Nanobody design against the UPF0235 protein THEYE_A0407

A valine closes the target chain, a branched, hydrophobic side chain with no further residue beyond it. It belongs to the UPF0235 protein THEYE_A0407, modelled here, possibly as one domain of a longer protein, with a 122-residue nanobody as the binder. All structures and binding outcomes below were computed, and none came from an assay.

Target sequence: MEIPLSKDKDGYLLKVLVKTGAKITGIGGIEGNTLKLRLAAQPHDGLANKELIEMLSEILNIPKSRIEIIKGKTSKHKIIKLKGELV

Starting nanobody: QVQLQESGGGLVQAGGSLRLSCAVSGSGLTLKGGGWYRQAPGKQREFVASIKSDGSTRYRDSVKGRFTISRDNAKNTVYLQMNSLKPEDTAVYYCNALLWSRDEPGLVFLYWGQGTQVTVSS

The two are predicted to dock like this:
Amino acid sequence: MEIPLSKDKDGYLLKVLVKTGAKITGIGGIEGNTLKLRLAAQPHDGLANKELIEMLSEILNIPKSRIEIIKGKTSKHKIIKLKGELV
Amino acid sequence: QVQLQESGGGLVQAGGSLRLSCAVSGSGLTLKGGGWYRQAPGKQREFVASIKSDGSTRYRDSVKGRFTISRDNAKNTVYLQMNSLKPEDTAVYYCNALLWSRDEPGLVFLYWGQGTQVTVSS
């Protein structure tokens, strides 16, 4: 499993493309430098965004508190800040 | 394409030792750091050890003094030497690696291996 990242001041940036209303939550692959994700939640910002953070926390094995949607909270195209070290 | 291959797992008696290897293959990438994690059935994956590009290491408290993480830059390989093994160390061990792209400065990849089983019998 491969996750494309950009180094940022205090961590990393991750571009995601989110598809909501999926039958099974999971990783949909990589396109360019963007990680494609499928979420089971309905396309309401609060529900889908909570599921996204939970999924990323599991995939990256970091606490949810280190994961922030910094751009695109209401868009399927999002930029995620991952605070701190990943290894 | 990049591949992470874990090896060195198996069945061992309590008090024994195993050495895990995580070999990274692929051109155009440089290993910046690596780590080992483990997951027992029905439990969350937990941190075991990590090593950064500057050689600094971190360990889960329960393995300090028993496990040693190291790396061989020439082979792009990360190792976990596990000594004084206990039944509670039984788990699938996963490596991860943070790789820097030489072709696109600032682009980094986080890779996870597929895991290797470690079973410690009493």

Numbering runs sequentially along each chain rather than by an antibody scheme. Each round altered the best design so far, called the parent. The starting nanobody could not be placed on the target with confidence.

The first round made L98Y in CDR3, where the leucine had no reliable contacts to assign. Predicted binding was reduced. The tyrosine variant also lacked a trustworthy pose, leaving no structural explanation.

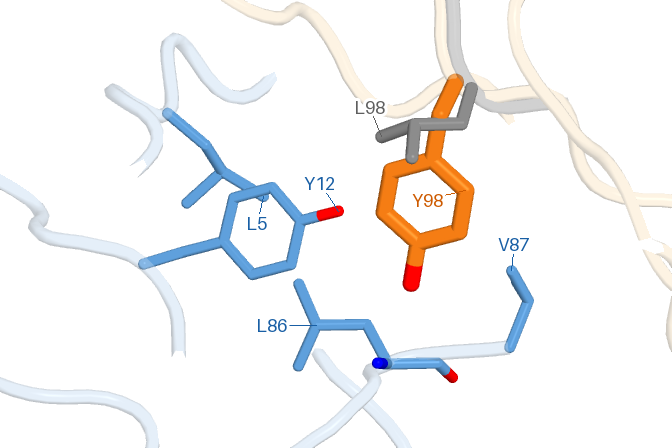
L98Y near target Leu5, Tyr12, Leu86 and Val87, with the old side chain gray, the new one orange and target residues blue. These views use one predicted model apiece and draw its polar contacts as dashes; the text follows the consensus of the predictions, so the two can differ.

Next came K32L in CDR1 and G106N in CDR3, again with no dependable contacts beforehand. The pair outperformed the start in silico and became the parent. Leu32 made no consistent contact, and Asn106 only grazed target Leu5 and Ser6. Replacing a flexible glycine may have steadied CDR3, but neither substitution was isolated.

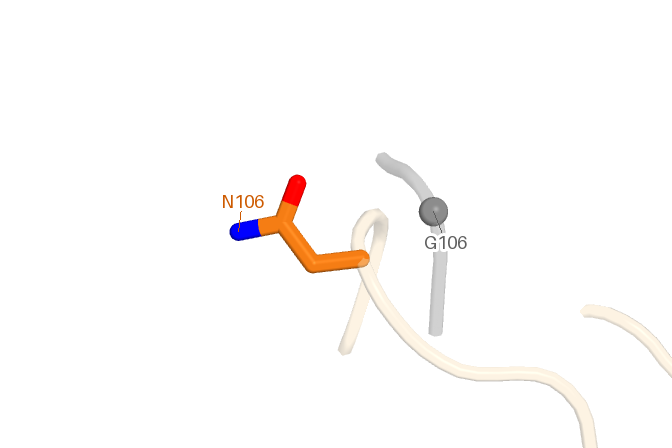
G106N, with no target residue close enough to be drawn.

R58I and Y111W followed. In CDR2, Arg58 had hydrogen-bonded to the backbone of target Val87, while CDR3 Tyr111 lay against target Glu2 and hydrogen-bonded to it. The variant ranked worse. Its pose became uncertain, plausibly because both the guanidinium and the hydroxyl donor were gone.

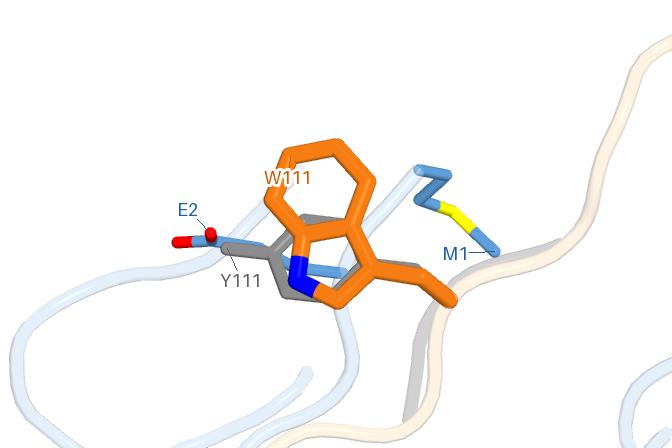
Y111W with target Met1 and Glu2.

R58Y and Y111R changed those same two residues, together with F109Y, whose CDR3 phenylalanine rested on target Pro4. Predicted binding was essentially unchanged, and the parent stayed. In a different pose, Tyr58 had no steady partner, Tyr109 packed on target Glu2, and Arg111 formed a salt bridge with that glutamate. The new charge pair may have offset lost contacts.

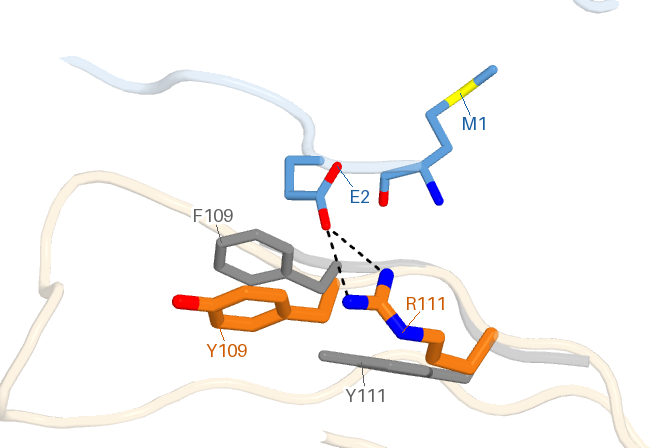
Y111R and F109Y with target Met1 and Glu2, the old binder laid onto the new pose.

G33N, L98T and L110I were combined. Gly33 in CDR1 had brushed target Val87; in CDR3, Leu98 had packed on target Tyr12, and Leu110 had shared a backbone hydrogen bond with target Ile3. The modelled interface deteriorated. The nanobody docked differently, with Asn33 and Thr98 bonding to the backbones of target Glu58 and Ile59, respectively. Ile110 paired with target Met1 and packed on Met1 and Ile3. This altered register was apparently a poorer fit.

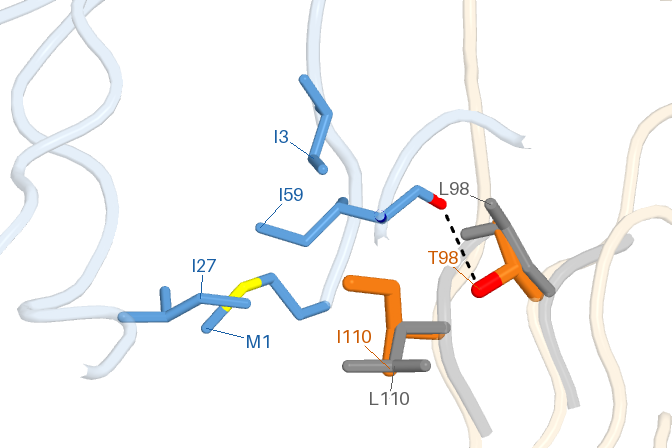
L110I and L98T with target Met1, Ile3, Ile27 and Ile59, the old binder laid onto the new pose.

F109Y was then tried alone, adding a hydroxyl to the ring lying on target Pro4. Predicted affinity fell. Tyr109 still packed on the proline, so the contacts do not explain the loss.

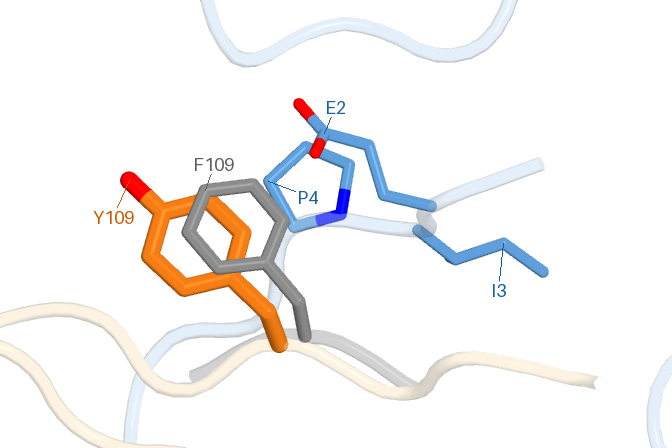
F109Y with target Glu2, Ile3 and Pro4.

G33I and V108L enlarged two residues: the glycine beside target Val87, and a CDR3 valine that paired its backbone with target Leu5 and packed on Leu5 and Tyr12. This design underperformed badly in silico. No reliable pose survived, which suggests crowding at one or both positions.

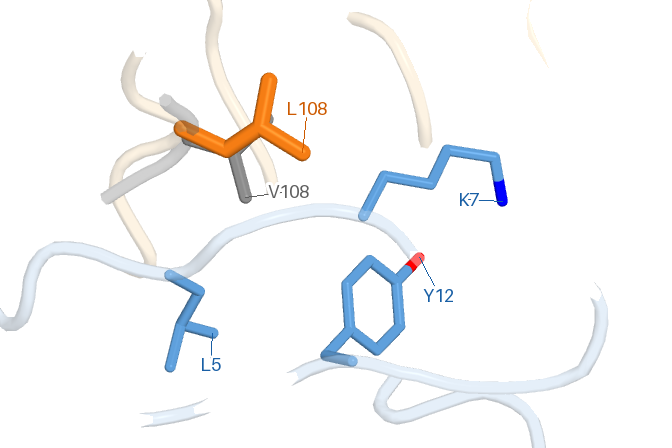
V108L with target Leu5, Lys7 and Tyr12.

G33S, S50Y and R58P all bordered target Val87, which Gly33 grazed, CDR2 Ser50 packed against and Arg58 held by the backbone. Predicted binding was sharply reduced. The pose again lost definition. Tyrosine may have filled the valine's space, and proline cannot supply arginine's hydrogen bond, though the blame cannot be apportioned.

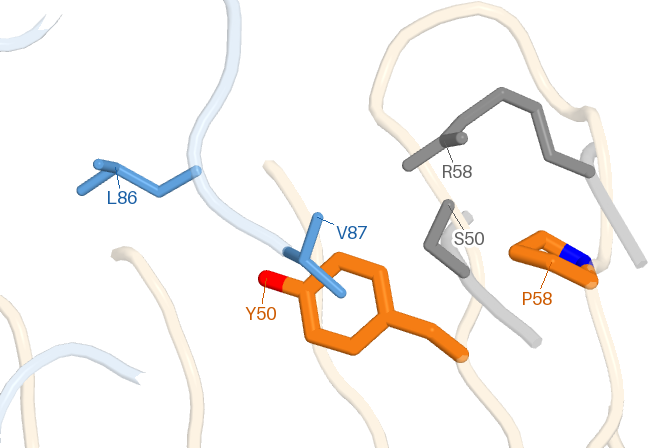
S50Y and R58P with target Leu86 and Val87.

L110V shortened the residue whose backbone paired with target Ile3. It ranked worse than the parent. Val110 kept that bond and added packing on target Leu5, so no lost contact accounts for the result.

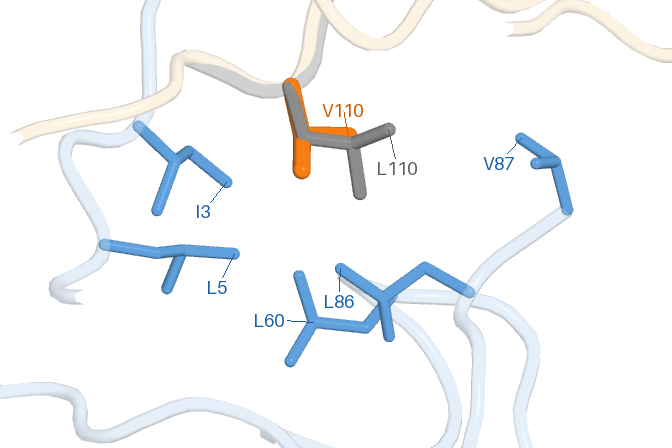
L110V with target Ile3, Leu5, Leu60, Leu86 and Val87.

L98V trimmed the leucine resting on target Tyr12. Predicted affinity dropped. The pose shifted, bringing Val98 against target Leu60 and Asn61 instead. Leucine's shape may help set the docking position, consistent with the move seen in the variant carrying threonine.

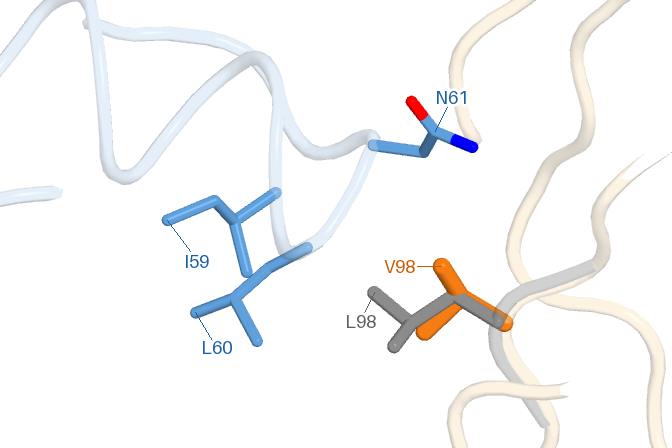
L98V with target Ile59, Leu60 and Asn61, the old binder laid onto the new pose.

W100E replaced a CDR3 tryptophan that had no steady target contact. The modelled interface improved, and this became the parent. Glu100 packed on target Lys7 and formed a salt bridge with it. Val108 also reached that lysine, Asn106 paired backbones with it, and framework Trp112 did likewise with target Met1, although Leu107 lost its packing on target Asn33. The charge pair probably anchored one end of CDR3, helping it align along the target's first strand.

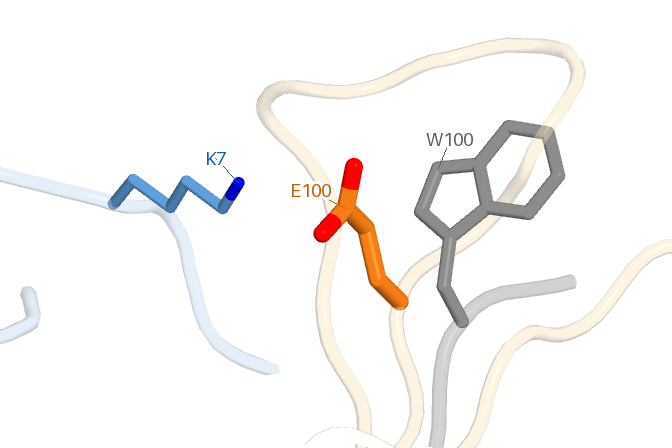
W100E with target Lys7.

V108A cut back a side chain that now touched target Leu5, Lys7 and Tyr12. The variant underperformed in silico. Ala108 retained the backbone bond to Leu5 but packed only on Tyr12, while binder Leu98 gained target Leu86. In this parent, the lost packing probably mattered more.

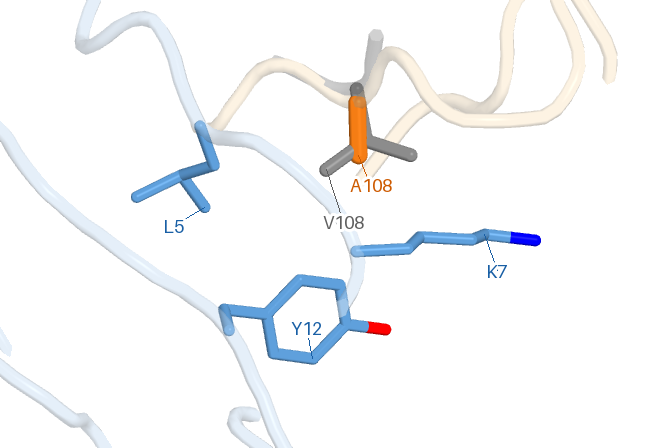
V108A with target Leu5, Lys7 and Tyr12.

L107V changed a CDR3 leucine in only glancing contact with target Leu5 and Asn33. Predicted affinity fell steeply. Val107 just reached Leu5, and binder Trp112 stopped packing on target Met1. Such small changes hardly explain the drop; branching close to the backbone may have disturbed the loop.

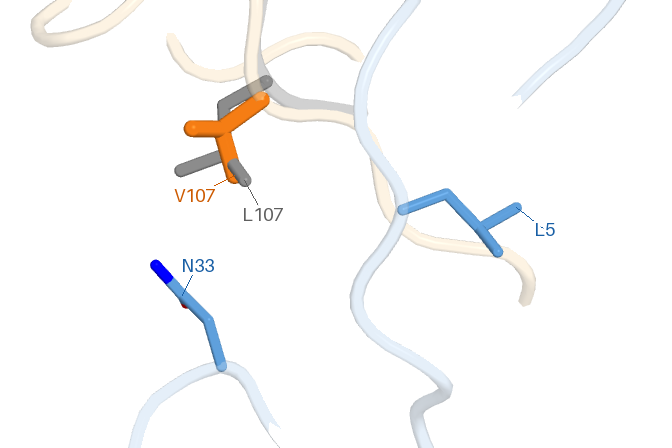
L107V with target Leu5 and Asn33.

N106D put a negative charge on the residue whose backbone bonded to target Lys7. Predicted binding was reduced. That bond persisted, but no salt bridge appeared, and Trp112 again lost its packing on target Met1. Perhaps a second acid added little where binder Glu100 already served the lysine.

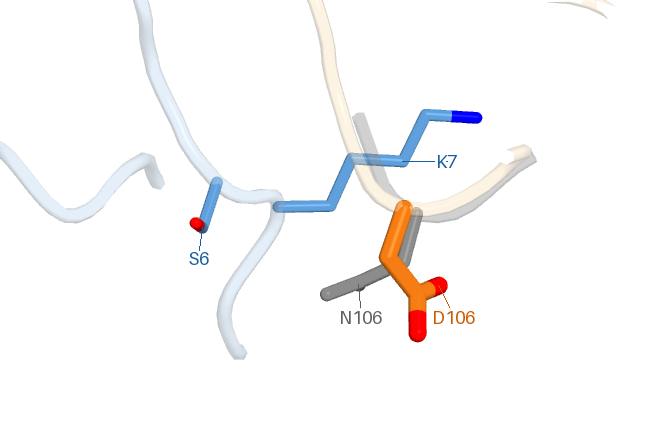
N106D with target Ser6 and Lys7.

G33A added a methyl group to the glycine skirting target Val87. It ranked better and was carried forward. Ala33 and binder Asn96 now packed on the valine, and Arg58 regained its hydrogen bond to the valine's backbone, which had lapsed. Packing was lost between binder Lys52 and target Glu85, Leu98 and target Val87, and Trp112 and target Met1. The methyl probably filled a small gap; larger residues here had been tried only alongside other substitutions.

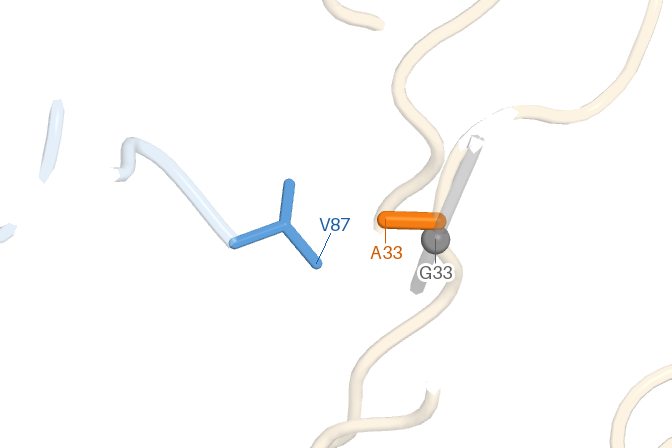
G33A with target Val87.

L107F placed a ring where leucine had skimmed target Leu5 and Asn33. Predicted affinity held level, so the parent was retained. Phe107 packed on Asn33, and Trp112 returned to target Met1. The position evidently had room for the ring, without clear benefit.

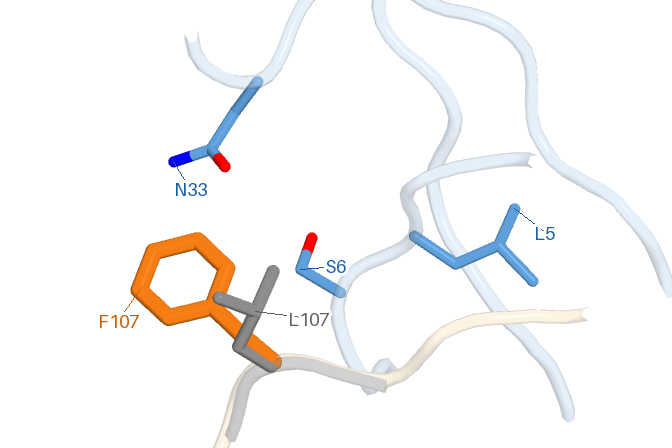
L107F with target Leu5, Ser6 and Asn33.

G34V, L107F and V108A came together. Gly34 in CDR1 had lightly touched target Val87, Leu107 had skimmed target Leu5 and Asn33, and Val108 had paired with Leu5 while packing on Leu5, Lys7 and Tyr12. Predicted binding improved, giving a new parent. Val34 still only grazed Val87, Phe107 lay on target Ser6, and Ala108 kept just its backbone bond. Leu110 gained packing on target Ile3, while Asn96 left Val87. Singly, L107F had been neutral and V108A unfavorable in an earlier parent, so either G34V or a joint resettling of the loops may be responsible.

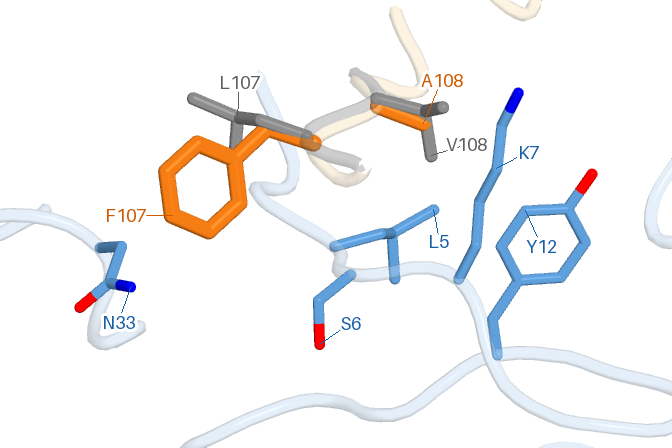
V108A and L107F with target Leu5, Ser6, Lys7, Tyr12 and Asn33.

S50L enlarged the serine packed against target Val87. The modelled interface deteriorated markedly. Leu50 still contacted the valine, but was probably too bulky for the space, as tyrosine may have been earlier.

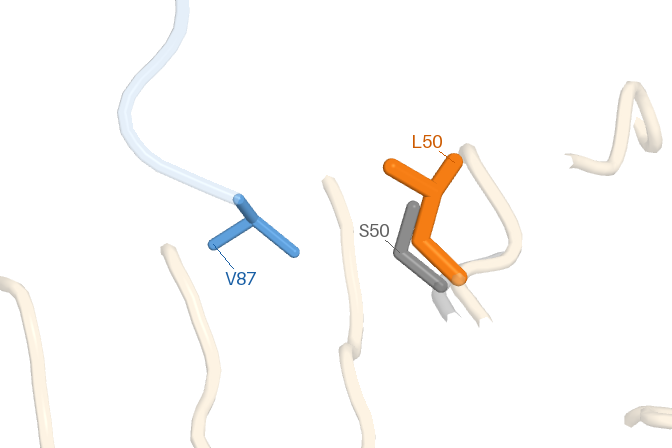
S50L with target Val87.

F109T removed the ring then packed on target Glu2 and Pro4. The ranking was about the same, and the parent stood. Thr109 only brushed target Glu2, Ile3 and Pro4; Glu100 lost its packing on target Lys7, and Tyr111 its hydrogen bond to Glu2. Those contacts therefore seem dispensable here.

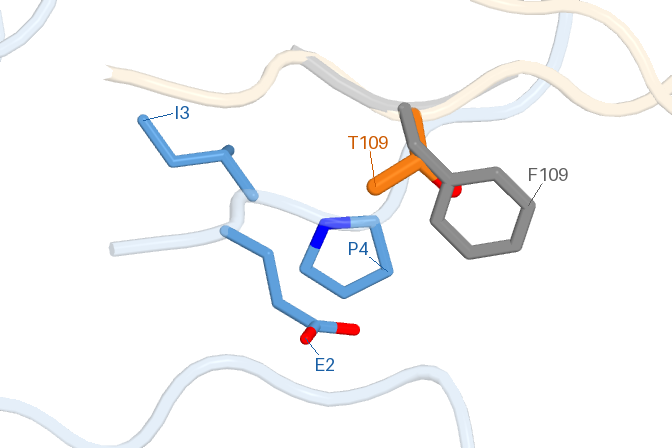
F109T with target Glu2, Ile3 and Pro4.

The best design overall carried K32L, G33A, G34V, W100E, G106N, L107F and V108A. It ranked far better than the start and had a confidently predicted interface.

Final nanobody: QVQLQESGGGLVQAGGSLRLSCAVSGSGLTLLAVGWYRQAPGKQREFVASIKSDGSTRYRDSVKGRFTISRDNAKNTVYLQMNSLKPEDTAVYYCNALLESRDEPNFAFLYWGQGTQVTVSS

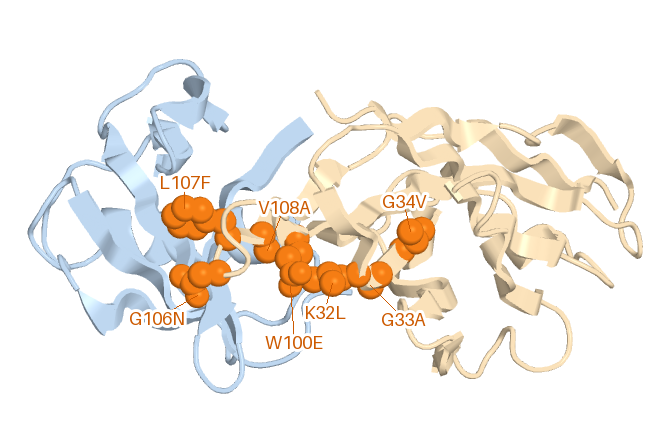
The whole final complex, with the target pale blue, the binder pale orange and side chains that differ from the start as orange spheres.

For this target, the predictions favor a binder that runs alongside the first strand. Binder Asn106, Ala108, Leu110 and Trp112 made backbone hydrogen bonds with target Lys7, Leu5, Ile3 and Met1, respectively, much as an added beta strand would. An acidic residue at binder position 100 complemented target Lys7, and Tyr111 met target Glu2. In the framework, Arg45 bonded to the backbone of target Glu58 and Ile59, and Tyr37 packed on target Asn61, though neither was varied.

Around target Val87, the predictions favor small side chains, alanine at binder position 33 and serine at 50, with Arg58 bonding to the valine's backbone and Lys52 forming a salt bridge to target Glu85. They prefer leucine at binder positions 98 and 110, accept leucine or phenylalanine at 107, and tolerate phenylalanine or threonine at 109. Alanine at 108 was favored only in company with Val34 and Phe107. The models argue against bulk at position 50, valine at 98, 107 or 110, aspartate at 106, and tyrosine introduced alone at 109.